Target, an addiction module antidote protein of the HigA family from unclassified Betaproteobacteria: MKSLRDPKRKPAHPGEVLREDVMPALGMTQGEFAKCLGVDRLSVSELLHGKRALSADVAVRIGRLTNLN

Starting binder, a nanobody: QVQLVESGGGLVQAGGTLKLSCAASGSTSSISMMAWYRQAPGKQRELVASILGNGRTYYADSVKGRFTISKDNAENTLYLRMNSLKPEDTAVYYCKALTIEPPEAYQYWGQGTQVTVSS

The site spans the target's helical residues around Asp21–Leu26 and Ala56–Asn67, plus the loop at Arg9–Ala12. The binder's CDR2 lies against target Ala25, Leu26 and Thr66, while its CDR3 reaches Arg9, Val17 and Ala59. Binder Met33, Tyr37 and Lys96 gather around target Asp21.

All structures and binding outcomes here are computed, not measured. Numbering is sequential along each chain and follows no antibody scheme. Replacements are always in the binder, and each design is compared with the current lead, initially the starting nanobody.

## Design 1

What is the likely effect of Ser32→Lys/Tyr58→Trp/Tyr108→Ala?

Prediction: Likely a loss in binding, with no reliable complex modelled. In the lead, Ser32 has no steady contact, Tyr58 rests on target Pro24 and Ala25, and Tyr108 hydrogen-bonds to target Arg9. Alanine cannot make that side-chain bond, but any of the replacements could be responsible.

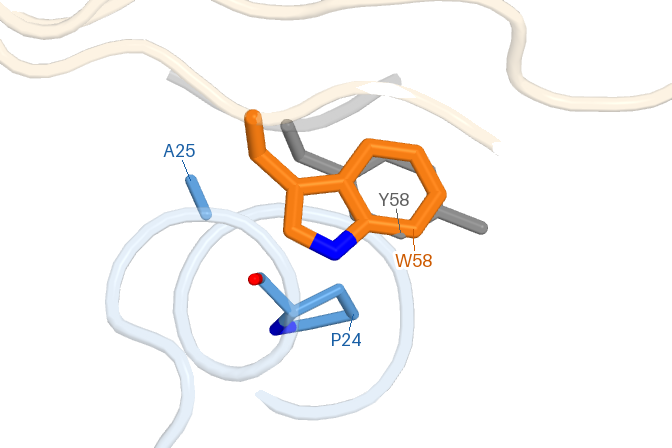
Tyr58→Trp beside target Pro24 and Ala25, with the old side chain gray, the new one orange and target residues blue. Dashes in these pictures mark polar contacts in a single prediction; a bond that most other predictions lack is treated as absent in the text.

## Design 2

Is the binder predicted to bind better with Met33→Tyr?

Prediction: No, about the same. Met33 lies against target Asp21; tyrosine adds a hydrogen bond to it and reaches target Ala25. Binder Tyr58 loses its own contact with Ala25, which may offset the gain.

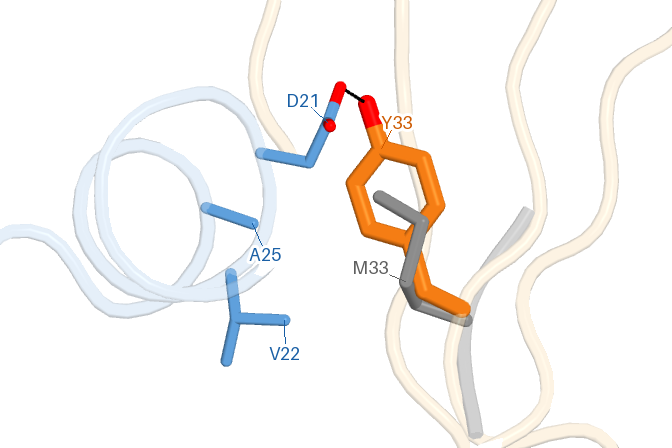
Met33→Tyr with target Asp21, Val22 and Ala25.

## Design 3

Is predicted binding diminished in the Leu52→Gln/Gly55→Thr/Arg56→Lys variant?

Prediction: Yes, diminished, and its placement is uncertain. Leu52 normally nestles among target Val22, Ala25, Leu26 and Thr66. Arg56 hydrogen-bonds to the backbone of target Ala25 and Leu26, while Gly55 has no steady partner. Polar glutamine may suit that largely nonpolar patch poorly, though its effect is not isolated.

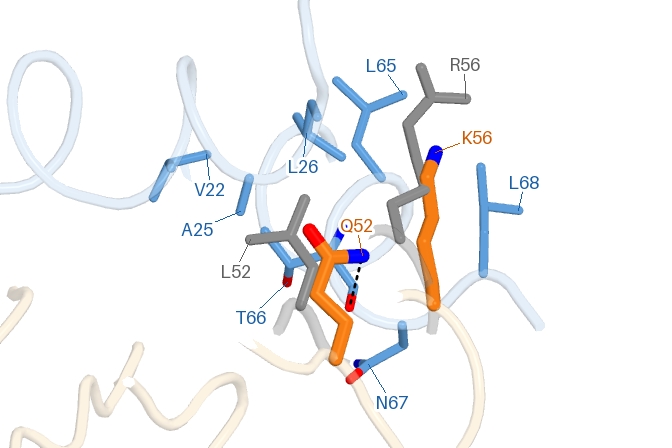
Leu52→Gln and Arg56→Lys near target Val22, Ala25, Leu26 and Thr66.

## Design 4

Is the Ser32→Ala/Gly55→Gln/Tyr108→His variant predicted to be the better binder?

Prediction: No, predicted worse, without a dependable pose. Of the original residues, only Tyr108 holds the target steadily, at Arg9. Histidine may fall short of that hydrogen bond, or losing the flexible Gly55 may strain CDR2.

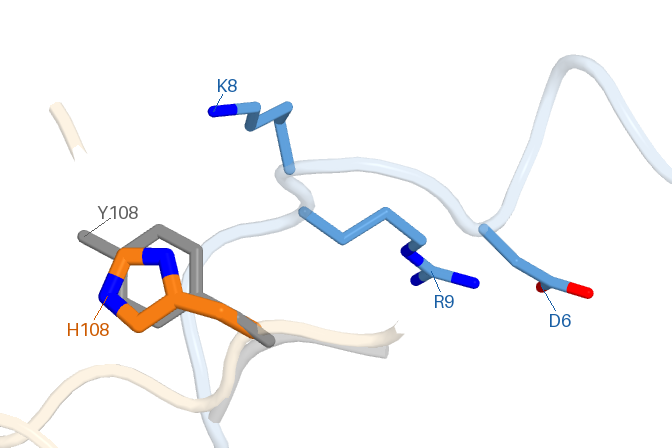
Tyr108→His near target Asp6, Lys8 and Arg9.

## Design 5

Should Arg56→Leu make binding tighter or looser?

Prediction: Neither; it is expected to bind about as well. Leucine gives up arginine's hydrogen bonds to the backbone of target Ala25 and Leu26 but still leans on Leu26. Those bonds appear dispensable when nonpolar contact remains.

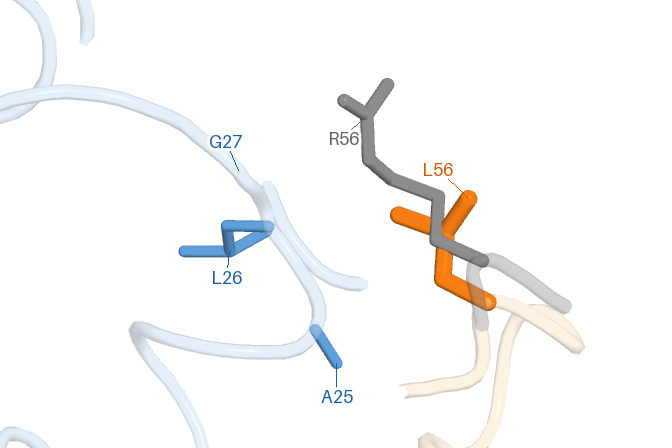
Arg56→Leu beside target Ala25, Leu26 and Gly27.

## Design 6

Is Tyr106→Phe expected to make a weaker binder?

Prediction: No, modelled binding is essentially unchanged. Either ring sits against target Arg9 and Pro11, so the hydroxyl seems to add little.

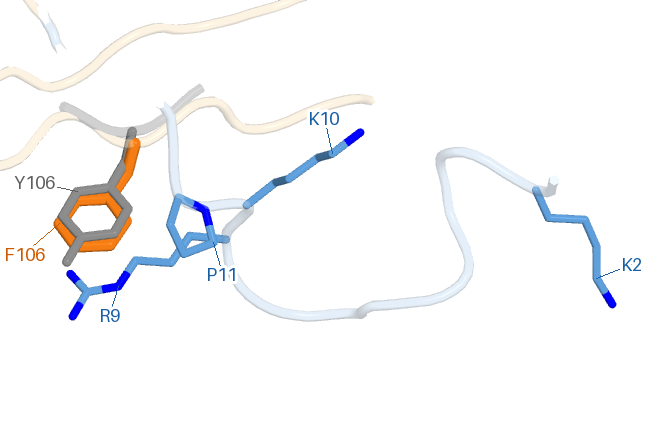
Tyr106→Phe with target Arg9, Lys10 and Pro11.

## Design 7

What is the likely effect of Ser50→Ala/Arg56→Phe/Pro102→Val?

Prediction: Likely a loss in binding, with no convincing pose. In the lead, Ser50 only grazes target Asp21 and Ala25, Arg56 engages target Ala25 and Leu26, and Pro102 covers target Ala56 and Ala59. Removing proline could loosen CDR3, but the three effects cannot be separated.

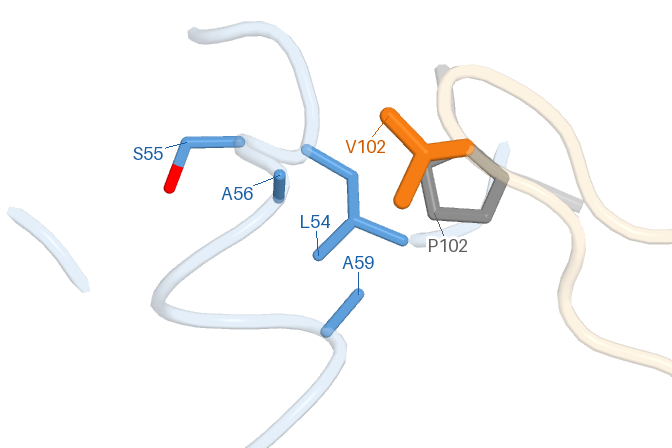
Pro102→Val near target Leu54, Ala56 and Ala59.

## Design 8

Is the binder predicted to bind better with Glu101→Lys?

Prediction: No, about the same. Glu101 brushes target Arg9, and lysine finds no steady partner, which may explain why reversing the charge matters little. Elsewhere, binder Met33 gains contact with target Val22, while binder Gly53 loses its backbone hydrogen bond to target Thr66.

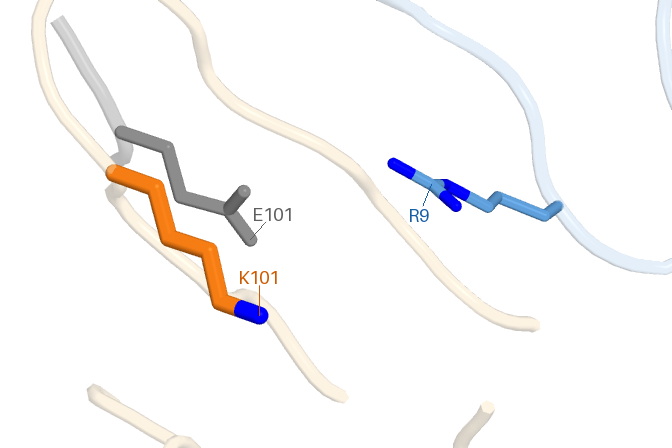
Glu101→Lys near target Arg9.

## Design 9

Is predicted binding diminished in the Leu52→Tyr variant?

Prediction: Yes, diminished, and no trustworthy complex emerges. This replacement stands alone, so position 52 is clearly sensitive. A large ring with a polar tip probably fits poorly where leucine meets target Val22, Ala25, Leu26 and Thr66.

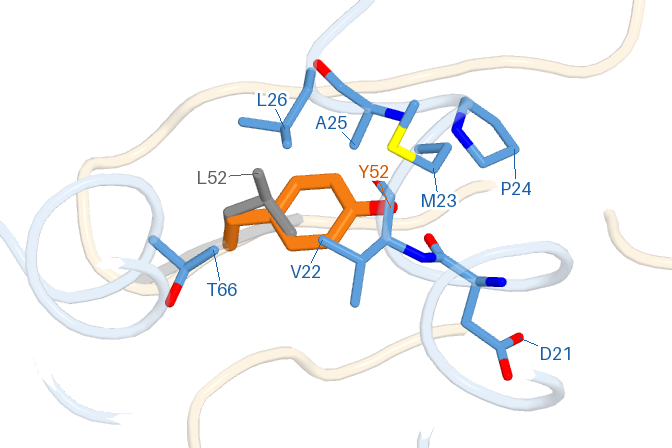
Leu52→Tyr, laid onto the earlier design's pose, among target Val22, Ala25, Leu26 and Thr66.

## Design 10

Is the Leu52→Ile/Gly53→Ala/Tyr106→Asn variant predicted to be the better binder?

Prediction: No, predicted worse, with its position unresolved. Isoleucine changes the branching at the patch around target Leu26, alanine alters the residue backbone-bonded to target Thr66, and asparagine removes the ring from target Arg9 and Pro11. Any of these could contribute.

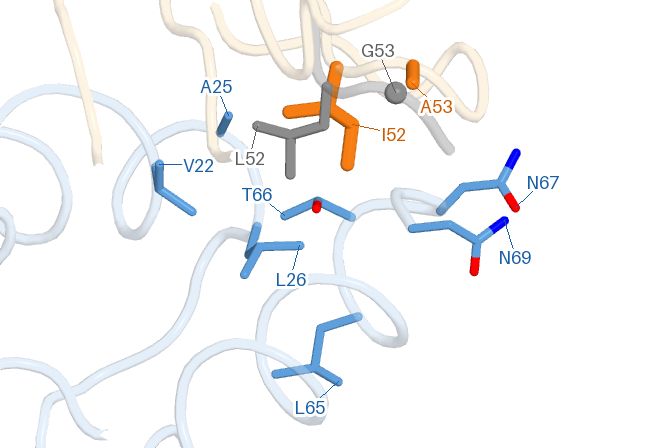
Leu52→Ile and Gly53→Ala near target Val22, Leu26, Thr66 and Asn67.

## Design 11

Should Pro103→Asn make binding tighter or looser?

Prediction: Neither; computed binding is similar. Proline only skims target Pro14 and Leu54, and asparagine skims Pro14 alone. Binder Ile100 gains contact with target Val17, and binder Trp109 a backbone hydrogen bond to target Lys8, while binder Pro102 leaves target Ala59. The loop seems to rearrange without net benefit.

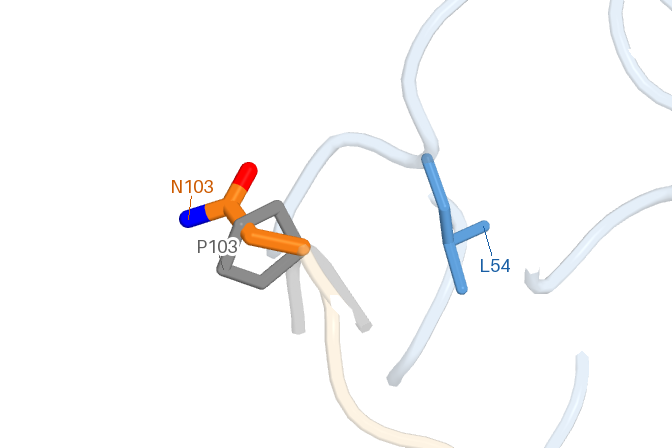
Pro103→Asn near target Leu54.

## Design 12

Is Thr57→Asp expected to make a weaker binder?

Prediction: No, modelled binding stays about level. Both residues make only glancing contact with target Ala25, so the new charge probably has little to act on.

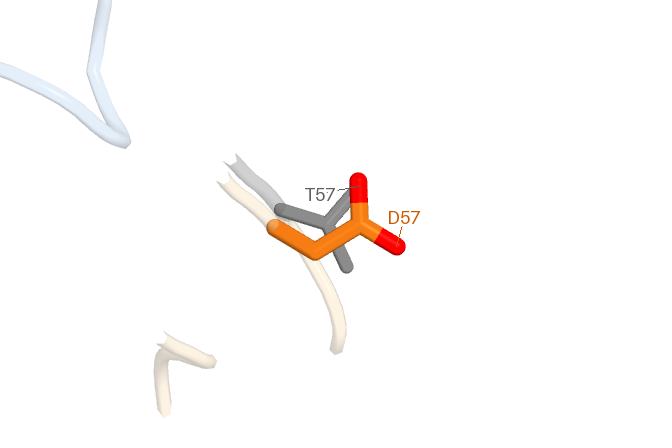
Thr57→Asp, with no target residue close enough to be drawn.

## Design 13

What is the likely effect of Gly53→Leu?

Prediction: Likely a loss in binding, leaving no credible pose. Gly53 makes a backbone hydrogen bond with target Thr66. A bulky nonpolar side chain may be hard to accommodate beside that residue and the polar target Asn67.

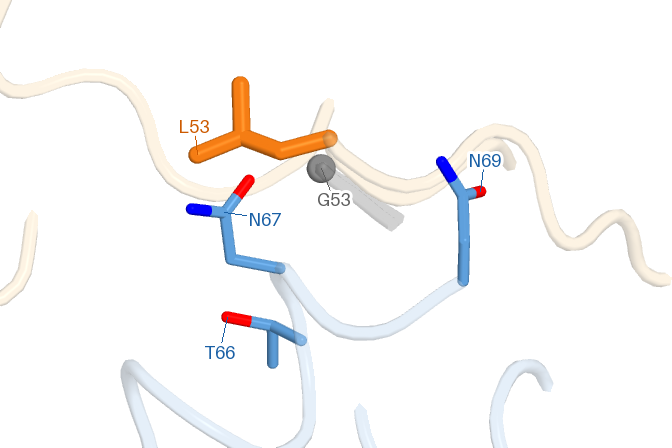
Gly53→Leu near target Thr66, Asn67 and Asn69.

## Design 14

Is the binder predicted to bind better with Leu52→His/Leu98→Val/Pro103→Arg?

Prediction: No, worse, and the complex is poorly defined. Histidine brings polarity to the patch around target Leu26, valine shortens the side chain resting on target Val17, and arginine replaces a peripheral proline. Position 52 is a plausible cause, though it is not isolated here.

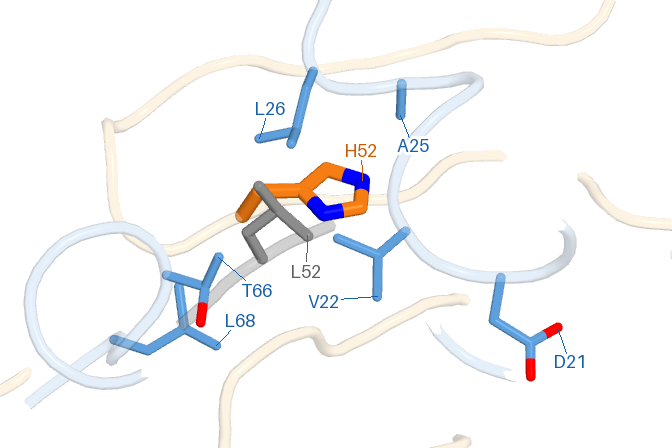
Leu52→His among target Val22, Ala25, Leu26 and Thr66.

## Design 15

Is predicted binding diminished in the Gly53→Thr variant?

Prediction: Yes, diminished, again without a reliable pose. Threonine is polar, but it branches right beside the backbone and may disturb the turn through which Gly53 bonds to target Thr66. Polarity alone appears insufficient.

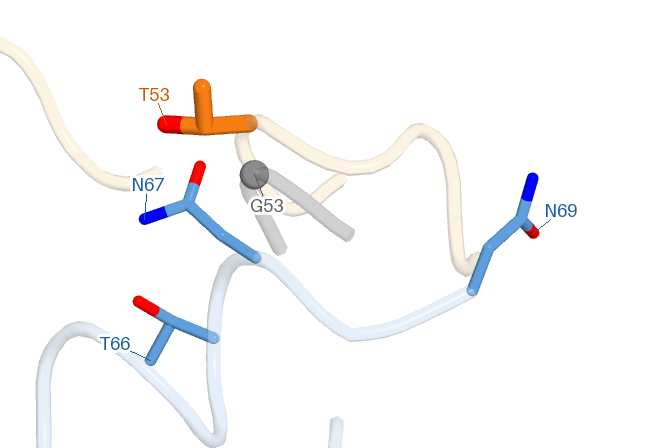
Gly53→Thr near target Thr66, Asn67 and Asn69.

## Design 16

Is the Met33→Tyr/Gly53→Asn/Tyr58→Lys variant predicted to be the better binder?

Prediction: Yes, predicted far better, and it becomes the current lead. Asn53 keeps the backbone bond to target Thr66 and adds a hydrogen bond and close contact with target Asn67. Binder Asn54 gains a bond to the backbone of target Leu68. Tyr33 extends from target Asp21 to Ala25, while Lys58 keeps target Pro24 but leaves Ala25.

Asparagine readily adopts turn conformations favored by glycine and offers an amide, which could explain how it differs from leucine and threonine. Still, Tyr33 alone was neutral and neither Asn53 nor Lys58 is tested alone, so the credit belongs to the combination.

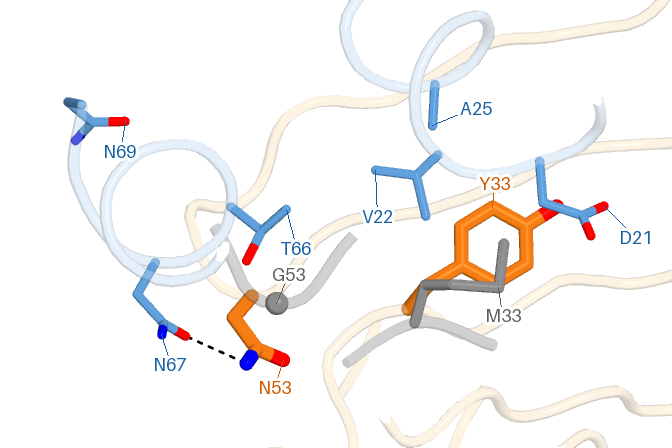
Gly53→Asn and Met33→Tyr with target Asp21, Ala25, Thr66 and Asn67.

## Design 17

Should Gln107→Glu make binding tighter or looser?

Prediction: Tighter in the model, so this becomes the current lead. In the previous lead, Gln107 only grazes target Val17. Glutamate settles against target Ala12, and binder Tyr106 gains contact with target Lys10. Better seating of CDR3 may outweigh the new negative charge close to target Asp21, though the contacts only partly explain the gain.

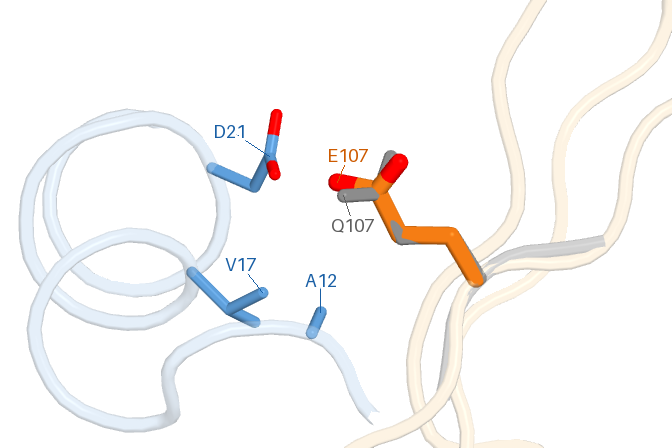
Gln107→Glu with target Ala12, Val17 and Asp21.

## Design 18

Is Ala105→Met expected to make a weaker binder?

Prediction: No, it is predicted stronger and becomes the current lead. Methionine retains alanine's backbone bond to target Ala12 and its contacts with target Pro14 and Val17, then reaches further to target Leu18 and Leu54. The long, flexible side chain probably fills nonpolar space that alanine leaves empty.

Elsewhere, binder Tyr33 hydrogen-bonds to target Asp21, binder Ser32 meets target Thr66, and binder Ile100 meets target Ala59. Binder Glu107 no longer sits close to Asp21's like charge.

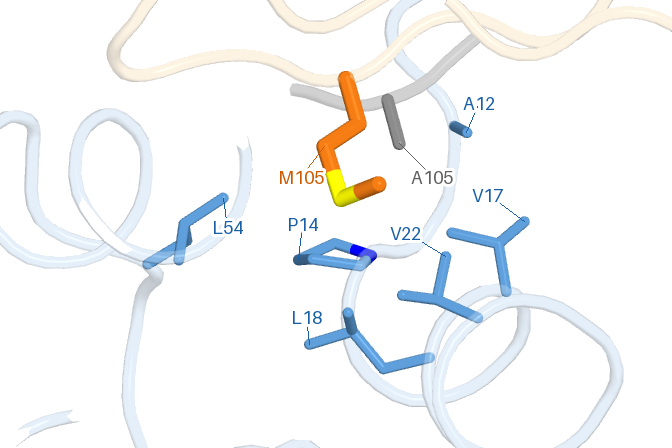
Ala105→Met among target Pro14, Val17, Leu18 and Leu54.

## Design 19

What is the likely effect of Leu52→Phe?

Prediction: Likely a loss in binding, so the current lead stays. Phenylalanine keeps leucine's contacts with target Ala25, Leu26 and Thr66 and adds Val22, while binder Lys58 gains target Ala25. However, binder Tyr33 loses contact with Ala25, binder Asn53 no longer rests on target Asn67, and binder Gln1 leaves target Arg9. The larger ring may push its neighbors out of place.

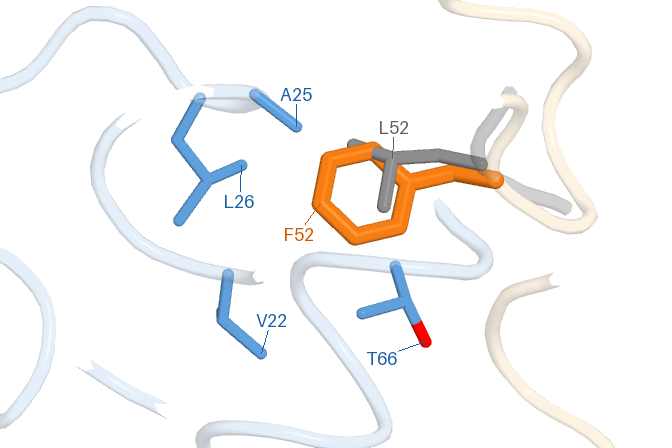
Leu52→Phe among target Val22, Ala25, Leu26 and Thr66.

## What this target wants from a binder

The best design overall is Design 18, carrying Met33→Tyr/Gly53→Asn/Tyr58→Lys/Ala105→Met/Gln107→Glu. It has a confidently modelled interface and is predicted to bind far better than the starting nanobody.

Its sequence: QVQLVESGGGLVQAGGTLKLSCAASGSTSSISYMAWYRQAPGKQRELVASILNNGRTKYADSVKGRFTISKDNAENTLYLRMNSLKPEDTAVYYCKALTIEPPEMYEYWGQGTQVTVSS

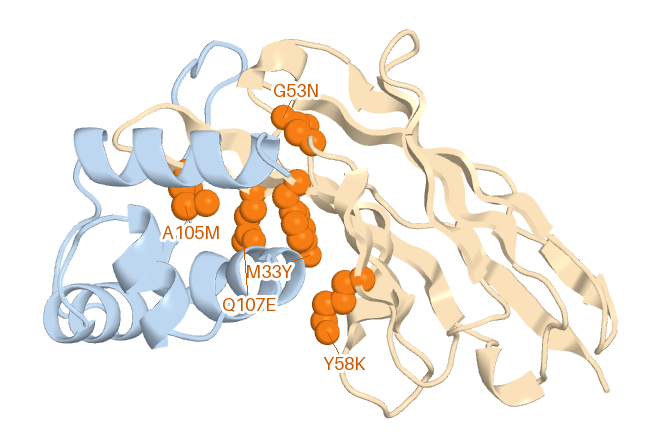
The whole final complex, with the target pale blue, the binder pale orange and side chains that differ from the start as orange spheres.

The predictions favor leucine at binder position 52, against target Ala25, Leu26 and Thr66, and a long nonpolar residue such as methionine at 105, reaching target Leu18 and Leu54. They favor glutamate at 107, beside target Ala12, and Asn53, bonded to target Asn67, in combination with Tyr33 and Lys58.

Target Asp21 is held by hydrogen bonds from binder Tyr33 and Tyr37 and a salt bridge from Lys96. Target Arg9 pairs with binder Tyr108 and Glu101 and lies against the ring at 106, where phenylalanine also served. Binder Asn54 bonds to the backbone of target Thr66 and Leu68, while binder Leu98, Ile100 and Pro102 cover nonpolar helix surfaces. Several of these residues are never varied alone, so their importance is inferred from the structure.

Binder positions 56, 57, 101 and 103 tolerate the single replacements tried on the starting design, without predicted gain. The predictions argue against aromatic rings at 52, against leucine or threonine at 53, and against adding a contact at the expense of neighboring ones.